# Shaping a nanobody against a transglycosylase SLT domain

The target is a transglycosylase SLT domain-containing protein from Gammaproteobacteria, with this sequence: MKKLLLTIALISTNASAFCFEEAGRVFDVNPKLLKAIAFTESSMNPSAFNDKNRNGTADYGLMQINSTWFERLEAKGISRDVVINDPCTNVFVGAWILAQNFETSGETWLSVGAYNAGYSNRTEKARQKYIGIVQTNLARLNE

The starting binder is a nanobody of 113 residues: EVQLVESGGGVVQPGGSLRLSCVASRIFFLTPMMAWYRQTPGNQRDWLATITIVGITTYADSVKGRFTVSRDNAKNTVYLQMNSLRPEDTALYYCRDGLKDYWGQGTLVTVSS

Folding the sequences together gives this model.
């Protein structure tokens, strides 16, 4: 019983240590939506890595931060190594990107879909598929 | 409406030390990525160090080993400990919340004999 409770607490602590609640508060984004995006992007794996993008970019961590952001982040004093290796920073940066989408196109599912697929007419099918997966993951978190 | 306020600047001899503080004006305001910069007349602000909300630090090569950034989240305060100061460290020192783009007003550090 106590050993099982410690294991459950450690799992909960690790999920809380990713800073979803804090990032949601700072950027006025629902923290459950951030978690749903992390499930969609990385299956909640803080070490997730994708180097298969056609344009030669890579995606890193819980929120799958694309390497095209690194120059702007470094100009803000946020090194790529921290974005890649610190799950809390990765989540904060993901929330910051999503908040920019909300500024561009409102608090809409278009803005959420644009996190992955952008706003191009060419990516409409990919955007709608992504939205559906995020909605499914969000529904599971609300149970 | 959030203000970042730097303090601890002053005049110090070469080889001396100073500790700067940066305090957010509103209690419970989160400052997730806090950075220190400095600016000399006629130049852009140079990044020095960053500390995350969980205490992970990064440093510019020019200050590694001499400067240490730390934070106290309960006080919503970030510190810059500056050791082995040189005349070239004379500047206006700023703190910044990098993701929210809030800047402090700056605190002047003068290193002279």
């Amino acid at each position: 019983m106590k050993k099982l409770l410690l294991t459950i607490a450690l799992i909960s602590t690790n999920a809380s240590a990713f800073c979803f609640e804090e990032a949601g508060r700072v950027f006025d984004v629902n923290p459950k939506l951030l978690k749903a995006i992390a499930f969609t992007e990385s299956s909640m794996n803080p070490s997730a890595f994708n180097d298969k993008n056609r344009n030669g970019t890579a995606d890193y961590g819980l929120m799958q931060i694309n390497s095209t952001w690194f120059e702007r982040l470094e100009a803000k004093g946020i090194s790529r190594d921290v974005v890649i290796n610190d799950p809390c920073t990765n989540v904060f940066v993901g929330a910051w990107i999503l908040a920019q989408n909300f500024e561009t196109s409102g608090e809409t599912w278009l803005s959420v879909g644009a996190y992955n697929a952008g706003y191009s007419n060419r990516t409409e099918k990919a955007r709608q598929k992504y939205i559906g997966i995020v909605q499914t993951n969000l529904a599971r978190l609300n149970e | 409406e959030v203000q970042l306020v730097e303090s601890g600047g002053g005049v110090v001899q070469p080889g001396g030390s100073l500790r700067l503080s940066c305090v957010a004006s509103r209690i419970f305001f989160l400052t997730p990525m806090m950075a220190w910069y400095r600016q000399t007349p006629g130049n852009q602000r140079d990044w020095l160090a960053t500390i995350t909300i969980v205490g992970i630090t990064t440093y510019a090569d020019s200050v590694k080993g001499r400067f240490t950034v730390s934070r106290d989240n309960a006080k919503n305060t970030v510190y810059l400990q500056m050791n082995s100061l040189r005349p070239e460290d004379t500047a206006l020192y700023y703190c910044r919340d990098g993701l929210k783009d809030y800047w402090g007003q700056g605190t002047l550090v003068t290193v002279s004999s």

Numbering runs sequentially along each chain, without an antibody scheme. All structures and binding effects here are computed, and none has been measured.

The nanobody lays Pro32, Met33 and Leu99 on a hydrophobic patch that includes the target's Val26, Phe27, Ile78, Phe92 and Trp96. Its CDR2 loop reaches target Gly77, Asp86 and Cys88, while Asp101 in CDR3 forms a salt bridge with target Lys76. Each round mutates the incumbent, the best design so far, and is compared with it.

## I56V

What does trimming a methyl group from this CDR2 residue do? Predicted affinity holds steady, so the incumbent stays. Ile56 rests against target Asp86, whereas valine rests against target Val82, apparently an even trade.

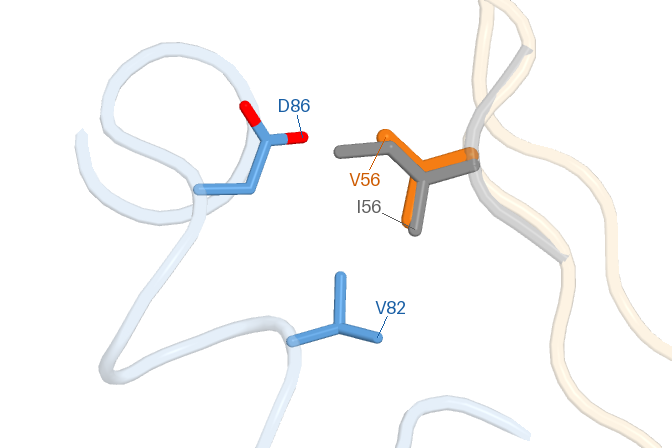
I56V beside Val82 and Asp86, with the old side chain gray, the new one orange and target residues blue. The close-ups each come from a single predicted structure, whose polar contacts are dashed; the text goes by what most predictions agree on, which may be fewer bonds.

## I53Y

How does an aromatic ring fare at position 53 of CDR2? The variant ranks higher and becomes the incumbent. Ile53 only grazes target Cys19, Cys88 and Phe92, but tyrosine packs against them and Glu22, probably filling space that isoleucine leaves open. The binder's Thr52 also settles against target Val82.

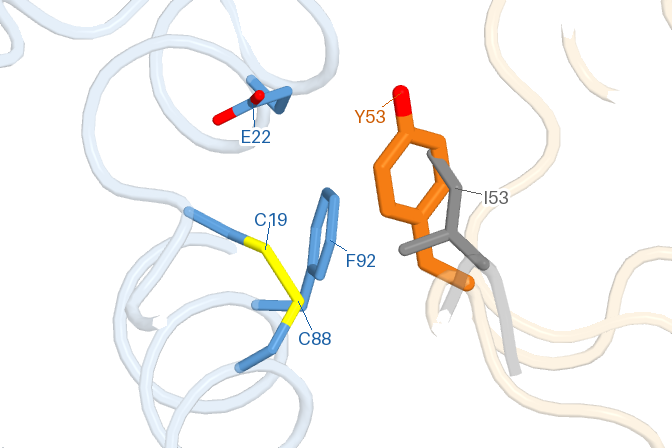
I53Y with target Cys19, Glu22, Cys88 and Phe92.

## F28S, L30V and G98S

What comes of shrinking two CDR1 side chains and adding one in CDR3? Predicted affinity rises, and all three mutations carry forward.

Position 28 has no lasting contact before or after. Leu30 lies on target Glu22, Arg25 and Val26, while valine finds a more hydrophobic seat on Val26 and Phe92. Where Gly98 merely brushes target Lys76 and Ile78, serine packs on both and hydrogen-bonds with the Lys76 backbone. Either new arrangement could help, but their effects cannot be separated.

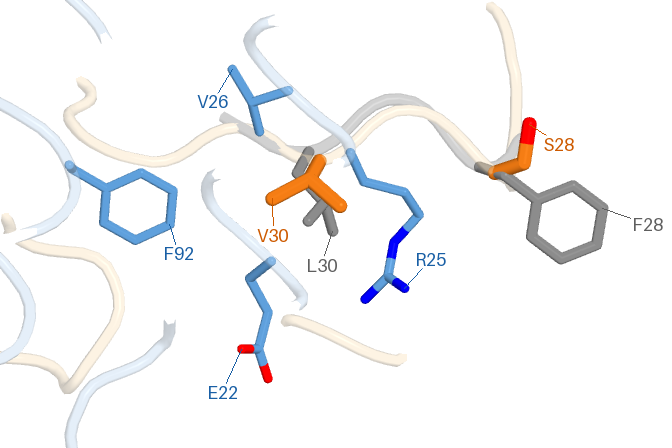
L30V and F28S with target Glu22, Arg25, Val26 and Phe92.

## T52S

Does it matter which hydroxyl residue occupies position 52 in CDR2? Serine is expected to enhance affinity, and it joins the incumbent. By now Thr52 only skims target Val82, Asp86 and Thr89, whereas Ser52 hydrogen-bonds to Asp86. Losing the methyl group may free the hydroxyl to face the carboxylate.

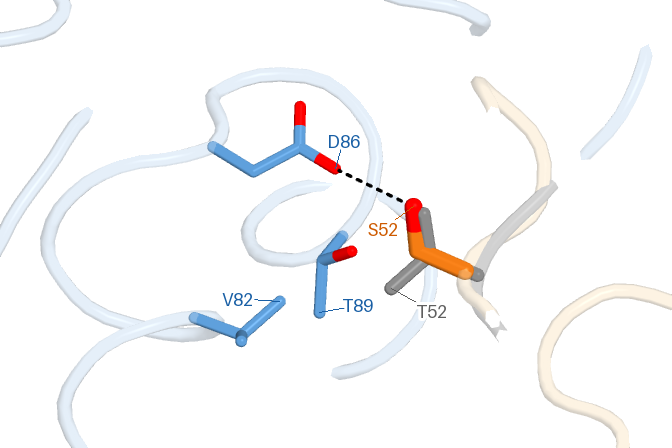
T52S with target Val82, Asp86 and Thr89.

## M33L, Y53L and V54T

What if leucines take positions 33 and 53, and threonine takes 54? The design ranks about level, and the incumbent remains.

Leu33 covers target Ile78 and Thr89 as methionine does. Leu53 keeps tyrosine's partners except target Cys19, and Thr54 adds a hydrogen bond to target Asp86 while staying on Cys88. Elsewhere, the binder's Val30 leaves target Val26 and Phe92, its Phe29 moves onto Val26, and its Arg96 bonds to the target's Ala75 backbone. Gains and losses may cancel.

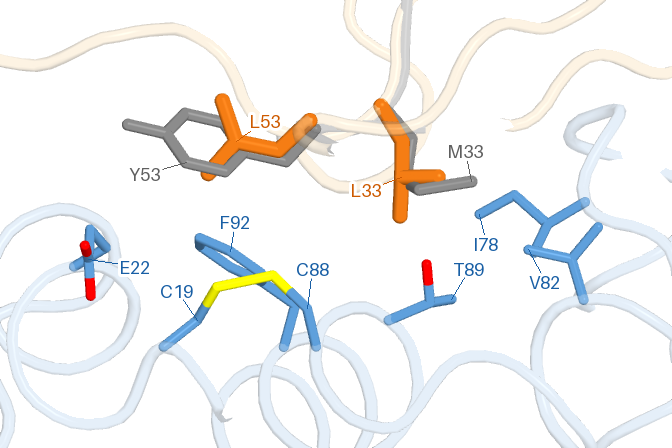
Y53L and M33L with target Cys19, Glu22, Ile78, Cys88, Thr89 and Phe92.

## K100G

What follows from removing this CDR3 side chain? Predicted affinity barely moves, so the incumbent stands. Lys100 packs on target Val26 and Phe27 and hydrogen-bonds to the Val26 backbone, while glycine makes no steady contact. The binder's Ser98 also loses a backbone bond to target Lys76, though its Leu99 gains target Val93. The lysine appears dispensable.

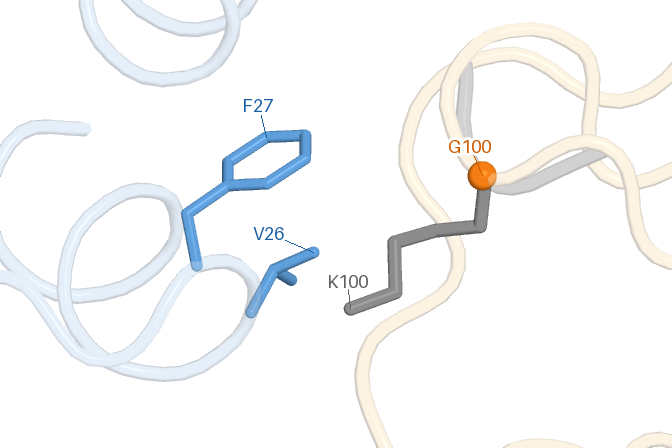
K100G with target Val26 and Phe27.

## S28R, P32L and S98D

How do two new charges and a proline replacement play out? The variant ranks far lower and is dropped, with no reliable bound structure to inspect.

In the incumbent, Ser28 just brushes target Arg25, Pro32 sits on target Val26 and Phe92, and Ser98 fits against target Lys76 and Ile78. Leucine might disturb a loop shape set by proline, or aspartate might be awkward beside Ile78, but neither is tested alone.

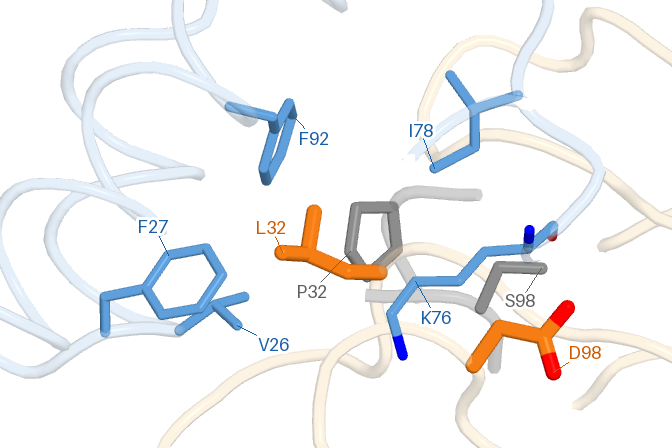
S98D and P32L with target Val26, Phe27, Lys76, Ile78 and Phe92.

## V54I, L99M and D101W

What happens with three hydrophobic substitutions across CDR2 and CDR3? Predicted affinity falls sharply, and the incumbent is kept.

Ile54 adds target Asp86 to valine's contact with Cys88. Met99 keeps target Phe27, Phe92 and Trp96, but lacks leucine's contact with Ile78 and its backbone hydrogen bond to Trp96. Trp101 packs on target Lys76 in place of the salt bridge, while the binder's Arg96 leaves that lysine and its Ser98 loses a backbone bond to it. A loosened CDR3 is a plausible cause.

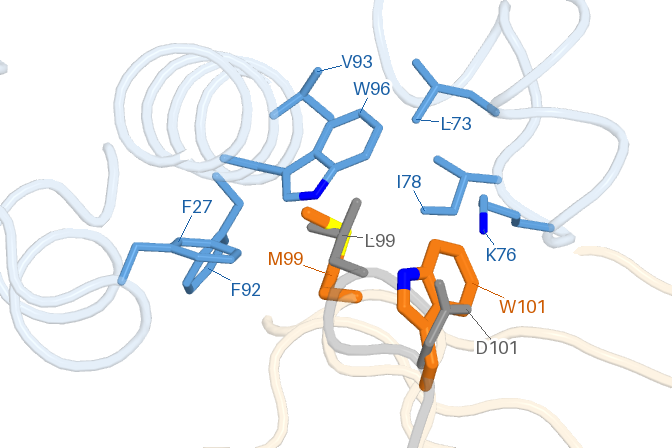
L99M and D101W with target Phe27, Lys76, Ile78, Phe92 and Trp96.

## M33S, L99I and D101G

And with serine at 33, isoleucine at 99 and glycine at 101? This set is expected to reduce affinity greatly and is discarded. Its placement on the target is uncertain. Serine offers little to replace Met33 on target Ile78 and Thr89, isoleucine branches differently from Leu99, and glycine cannot pair with target Lys76. Any of these could contribute.

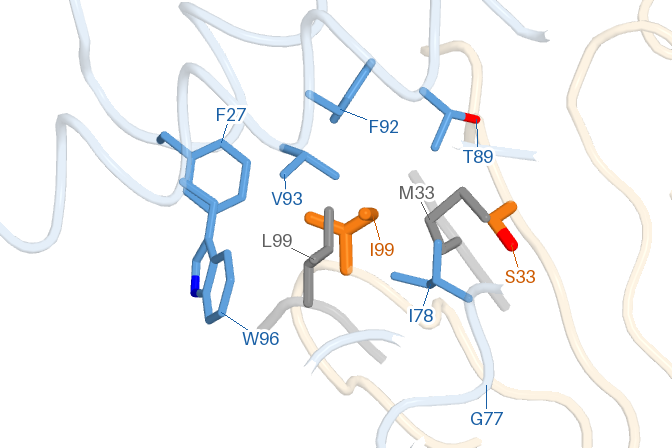
L99I and M33S with target Phe27, Ile78, Thr89, Phe92 and Trp96.

## S28Y, P32V and S52R

Where do tyrosine and valine in CDR1, with arginine in CDR2, lead? The design ranks well below the incumbent, which stays, and no dependable complex emerges. Position 28 is peripheral, but Pro32's fit on target Val26 and Phe92 is at stake. Arginine could in principle pair with target Asp86, yet may be too long for Ser52's spot.

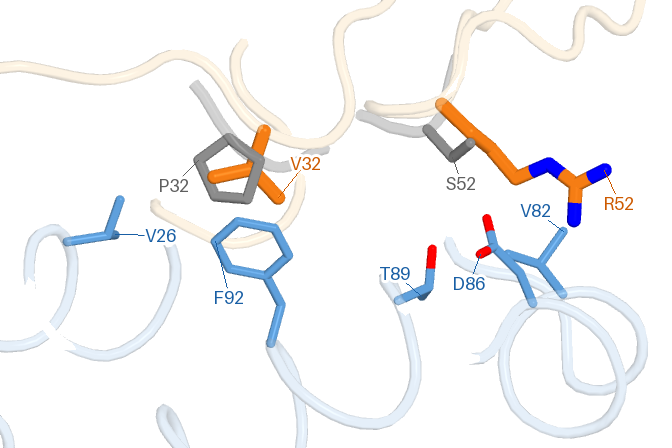
S52R and P32V with target Val26, Val82, Asp86, Thr89 and Phe92.

## P32R, T50S and R96I

What about moving an arginine from CDR3 to CDR1 and shortening position 50? Predicted affinity falls steeply, with no trustworthy docking, so nothing is adopted.

Isoleucine removes the binder's Arg96 from beside the like-charged target Lys76. However, Arg32 would bring charge to target Val26 and Phe92, and serine lacks the methyl group with which Thr50 may pack on target Gly77. Every variant replacing Pro32 has fared badly, though always with other mutations.

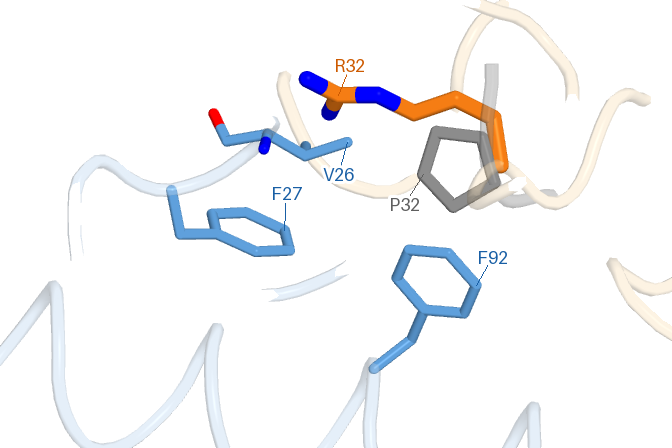
P32R, laid onto the earlier design's pose, with target Val26, Phe27 and Phe92.

## L99R

How does arginine alone do at position 99 of CDR3? It ranks far lower and is rejected, with no credible binding position found. Leu99 nestles among target Phe27, Ile78, Phe92 and Trp96. Burying a long, charged side chain in that hydrophobic pocket is probably very costly.

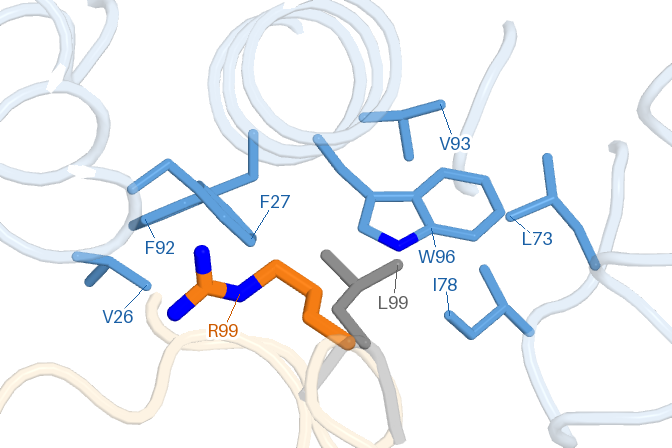
L99R, laid onto the earlier design's pose, with target Phe27, Ile78, Phe92 and Trp96.

## M33V, T50V and D101P

What do two valines and a CDR3 proline bring? A large reduction in affinity is expected, the complex cannot be placed with confidence, and the incumbent continues. Val33 has less reach toward target Ile78 and Thr89. Val50 lacks the hydroxyl that likely bonds to the target's Gly77 backbone, and Pro101 has no charge for target Lys76. Their individual costs are unknown.

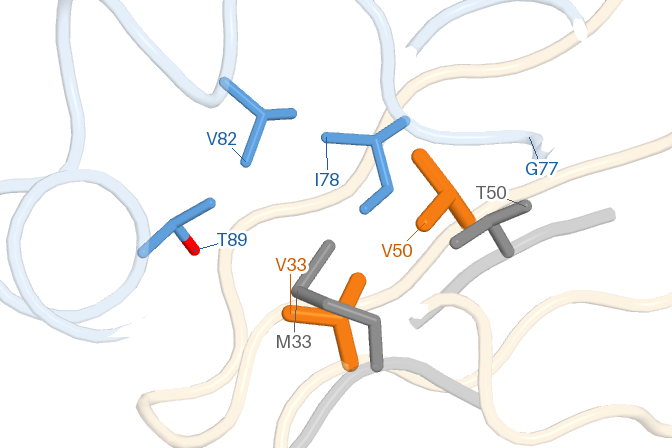
M33V and T50V with target Gly77, Ile78, Val82 and Thr89.

## T50N

Is an amide interchangeable with a hydroxyl at position 50 of CDR2? Predicted affinity falls a long way, so threonine stays. Asparagine still packs on target Gly77 and hydrogen-bonds to its backbone, so the contacts do not explain the loss.

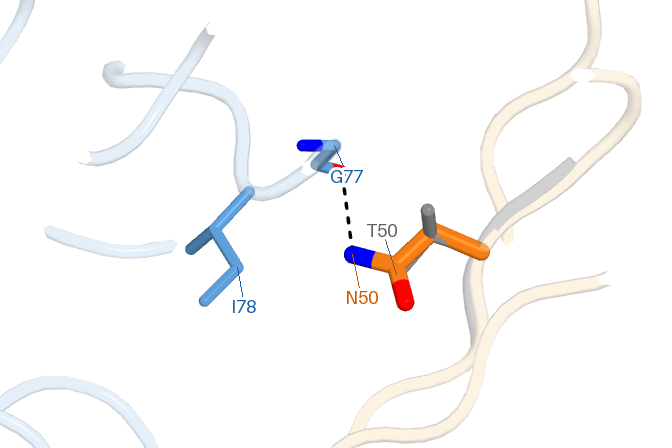
T50N with target Gly77 and Ile78.

## K100V

What does a small hydrophobic residue do at position 100? The ranking is essentially unchanged, as is the incumbent. Valine keeps target Phe27 but gives up lysine's packing and hydrogen bond at Val26, while the binder's Leu99 again picks up target Val93. As with glycine, this position seems forgiving.

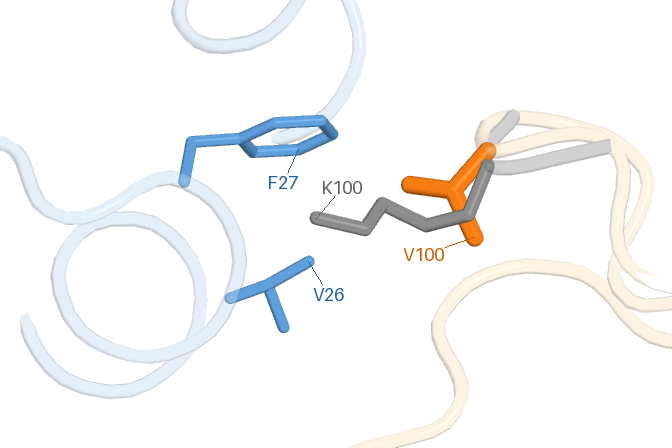
K100V with target Val26 and Phe27.

## Y53R, S98Y and K100L

How does the binder respond to arginine in CDR2 with tyrosine and leucine in CDR3? It ranks much lower, lacks a convincing bound arrangement and is set aside. Arg53 might reach target Glu22, but replaces a ring lying on Cys19, Cys88 and Phe92. Tyr98 may crowd target Lys76 and Ile78. Leu100 is a less likely cause, given the tolerance there.

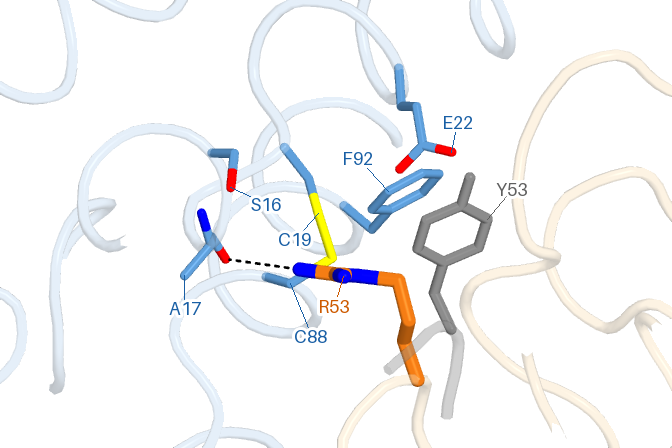
Y53R with target Cys19, Glu22, Cys88 and Phe92.

## F29G, M33L and I56V

What if a CDR1 glycine accompanies two substitutions seen earlier? Predicted affinity rises, making this the new incumbent.

Position 29 has no steady target contact in either form, and Leu33 preserves the packing on target Ile78 and Thr89. Val56 keeps target Asp86 but loses Val82, while the binder's Arg96 regains its bond to the target's Ala75 backbone. The other two mutations appeared in neutral rounds, so Gly29 may help by relaxing the loop, but it is never isolated.

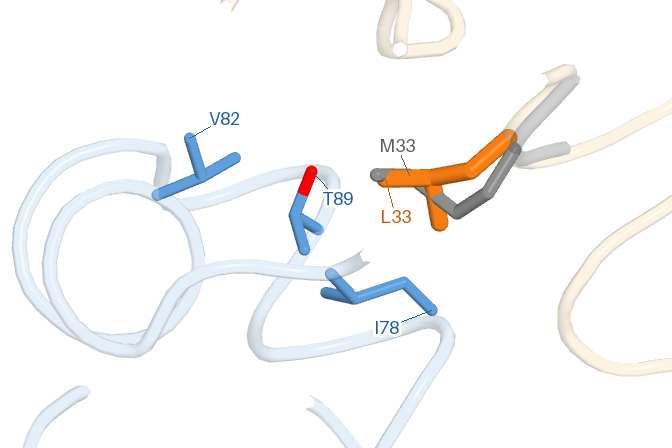
M33L with target Ile78, Val82 and Thr89.

## Y53T, V56T and T58R

What results from making CDR2 more polar? The mutations are expected to reduce affinity substantially and are not retained.

Thr56 hydrogen-bonds to target Asp86 and packs on Val82. Arg58, replacing a barely engaged threonine, also meets Val82 and forms a salt bridge with target Asp81. But Thr53 loses tyrosine's contacts with target Cys19 and Glu22, and the binder's Val30 comes off target Val26 and Phe92. The new polar bonds apparently fail to repay the lost packing.

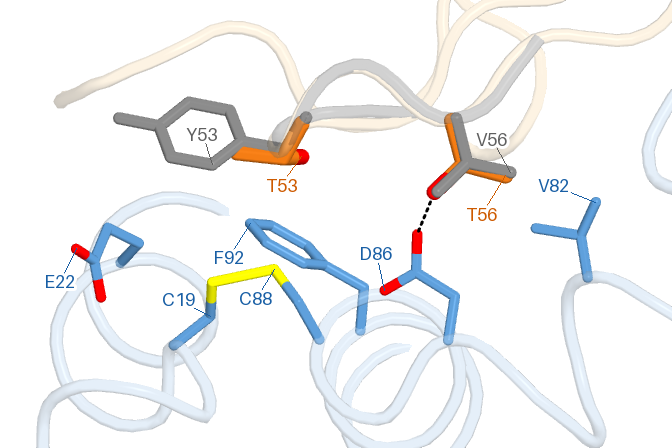
Y53T and V56T with target Cys19, Glu22, Val82, Asp86, Cys88 and Phe92.

## What this target wants

The best design carries F28S, F29G, L30V, M33L, T52S, I53Y, I56V and G98S. It ranks far higher than the start and has a confidently modelled interface.

Its sequence is: EVQLVESGGGVVQPGGSLRLSCVASRISGVTPLMAWYRQTPGNQRDWLATISYVGVTTYADSVKGRFTVSRDNAKNTVYLQMNSLRPEDTALYYCRDSLKDYWGQGTLVTVSS

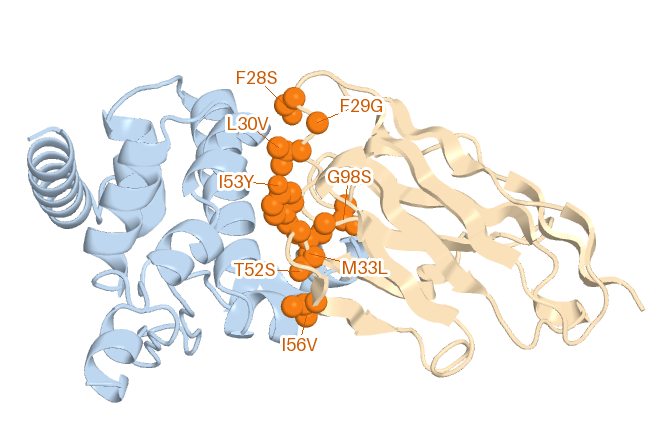
The final complex, with the target pale blue, the binder pale orange and side chains that differ from the start as orange spheres.

The predictions favor a hydrophobic center, with the binder's Leu99 among target Phe27, Ile78, Phe92, Val93 and Trp96. Around it, they favor Val30 and Pro32 on target Val26 and Phe92, leucine or methionine at 33, and a large side chain, preferably tyrosine, at 53.

At the rim, they favor short polar binder residues: Thr50 for the target's Gly77 backbone, Ser52 for its Asp86 and Ser98 for its Lys76 backbone, with Asp101 pairing with that lysine's charge. Support for positions 30, 32, 33, 98 and 101 comes only from combined mutations. Positions 56 and 100 tolerate the single substitutions tried.

The predictions most clearly disfavor arginine at 99 and asparagine at 50. More tentatively, they argue against replacing Pro32 or Asp101, or giving up central packing for extra polar bonds at the edge.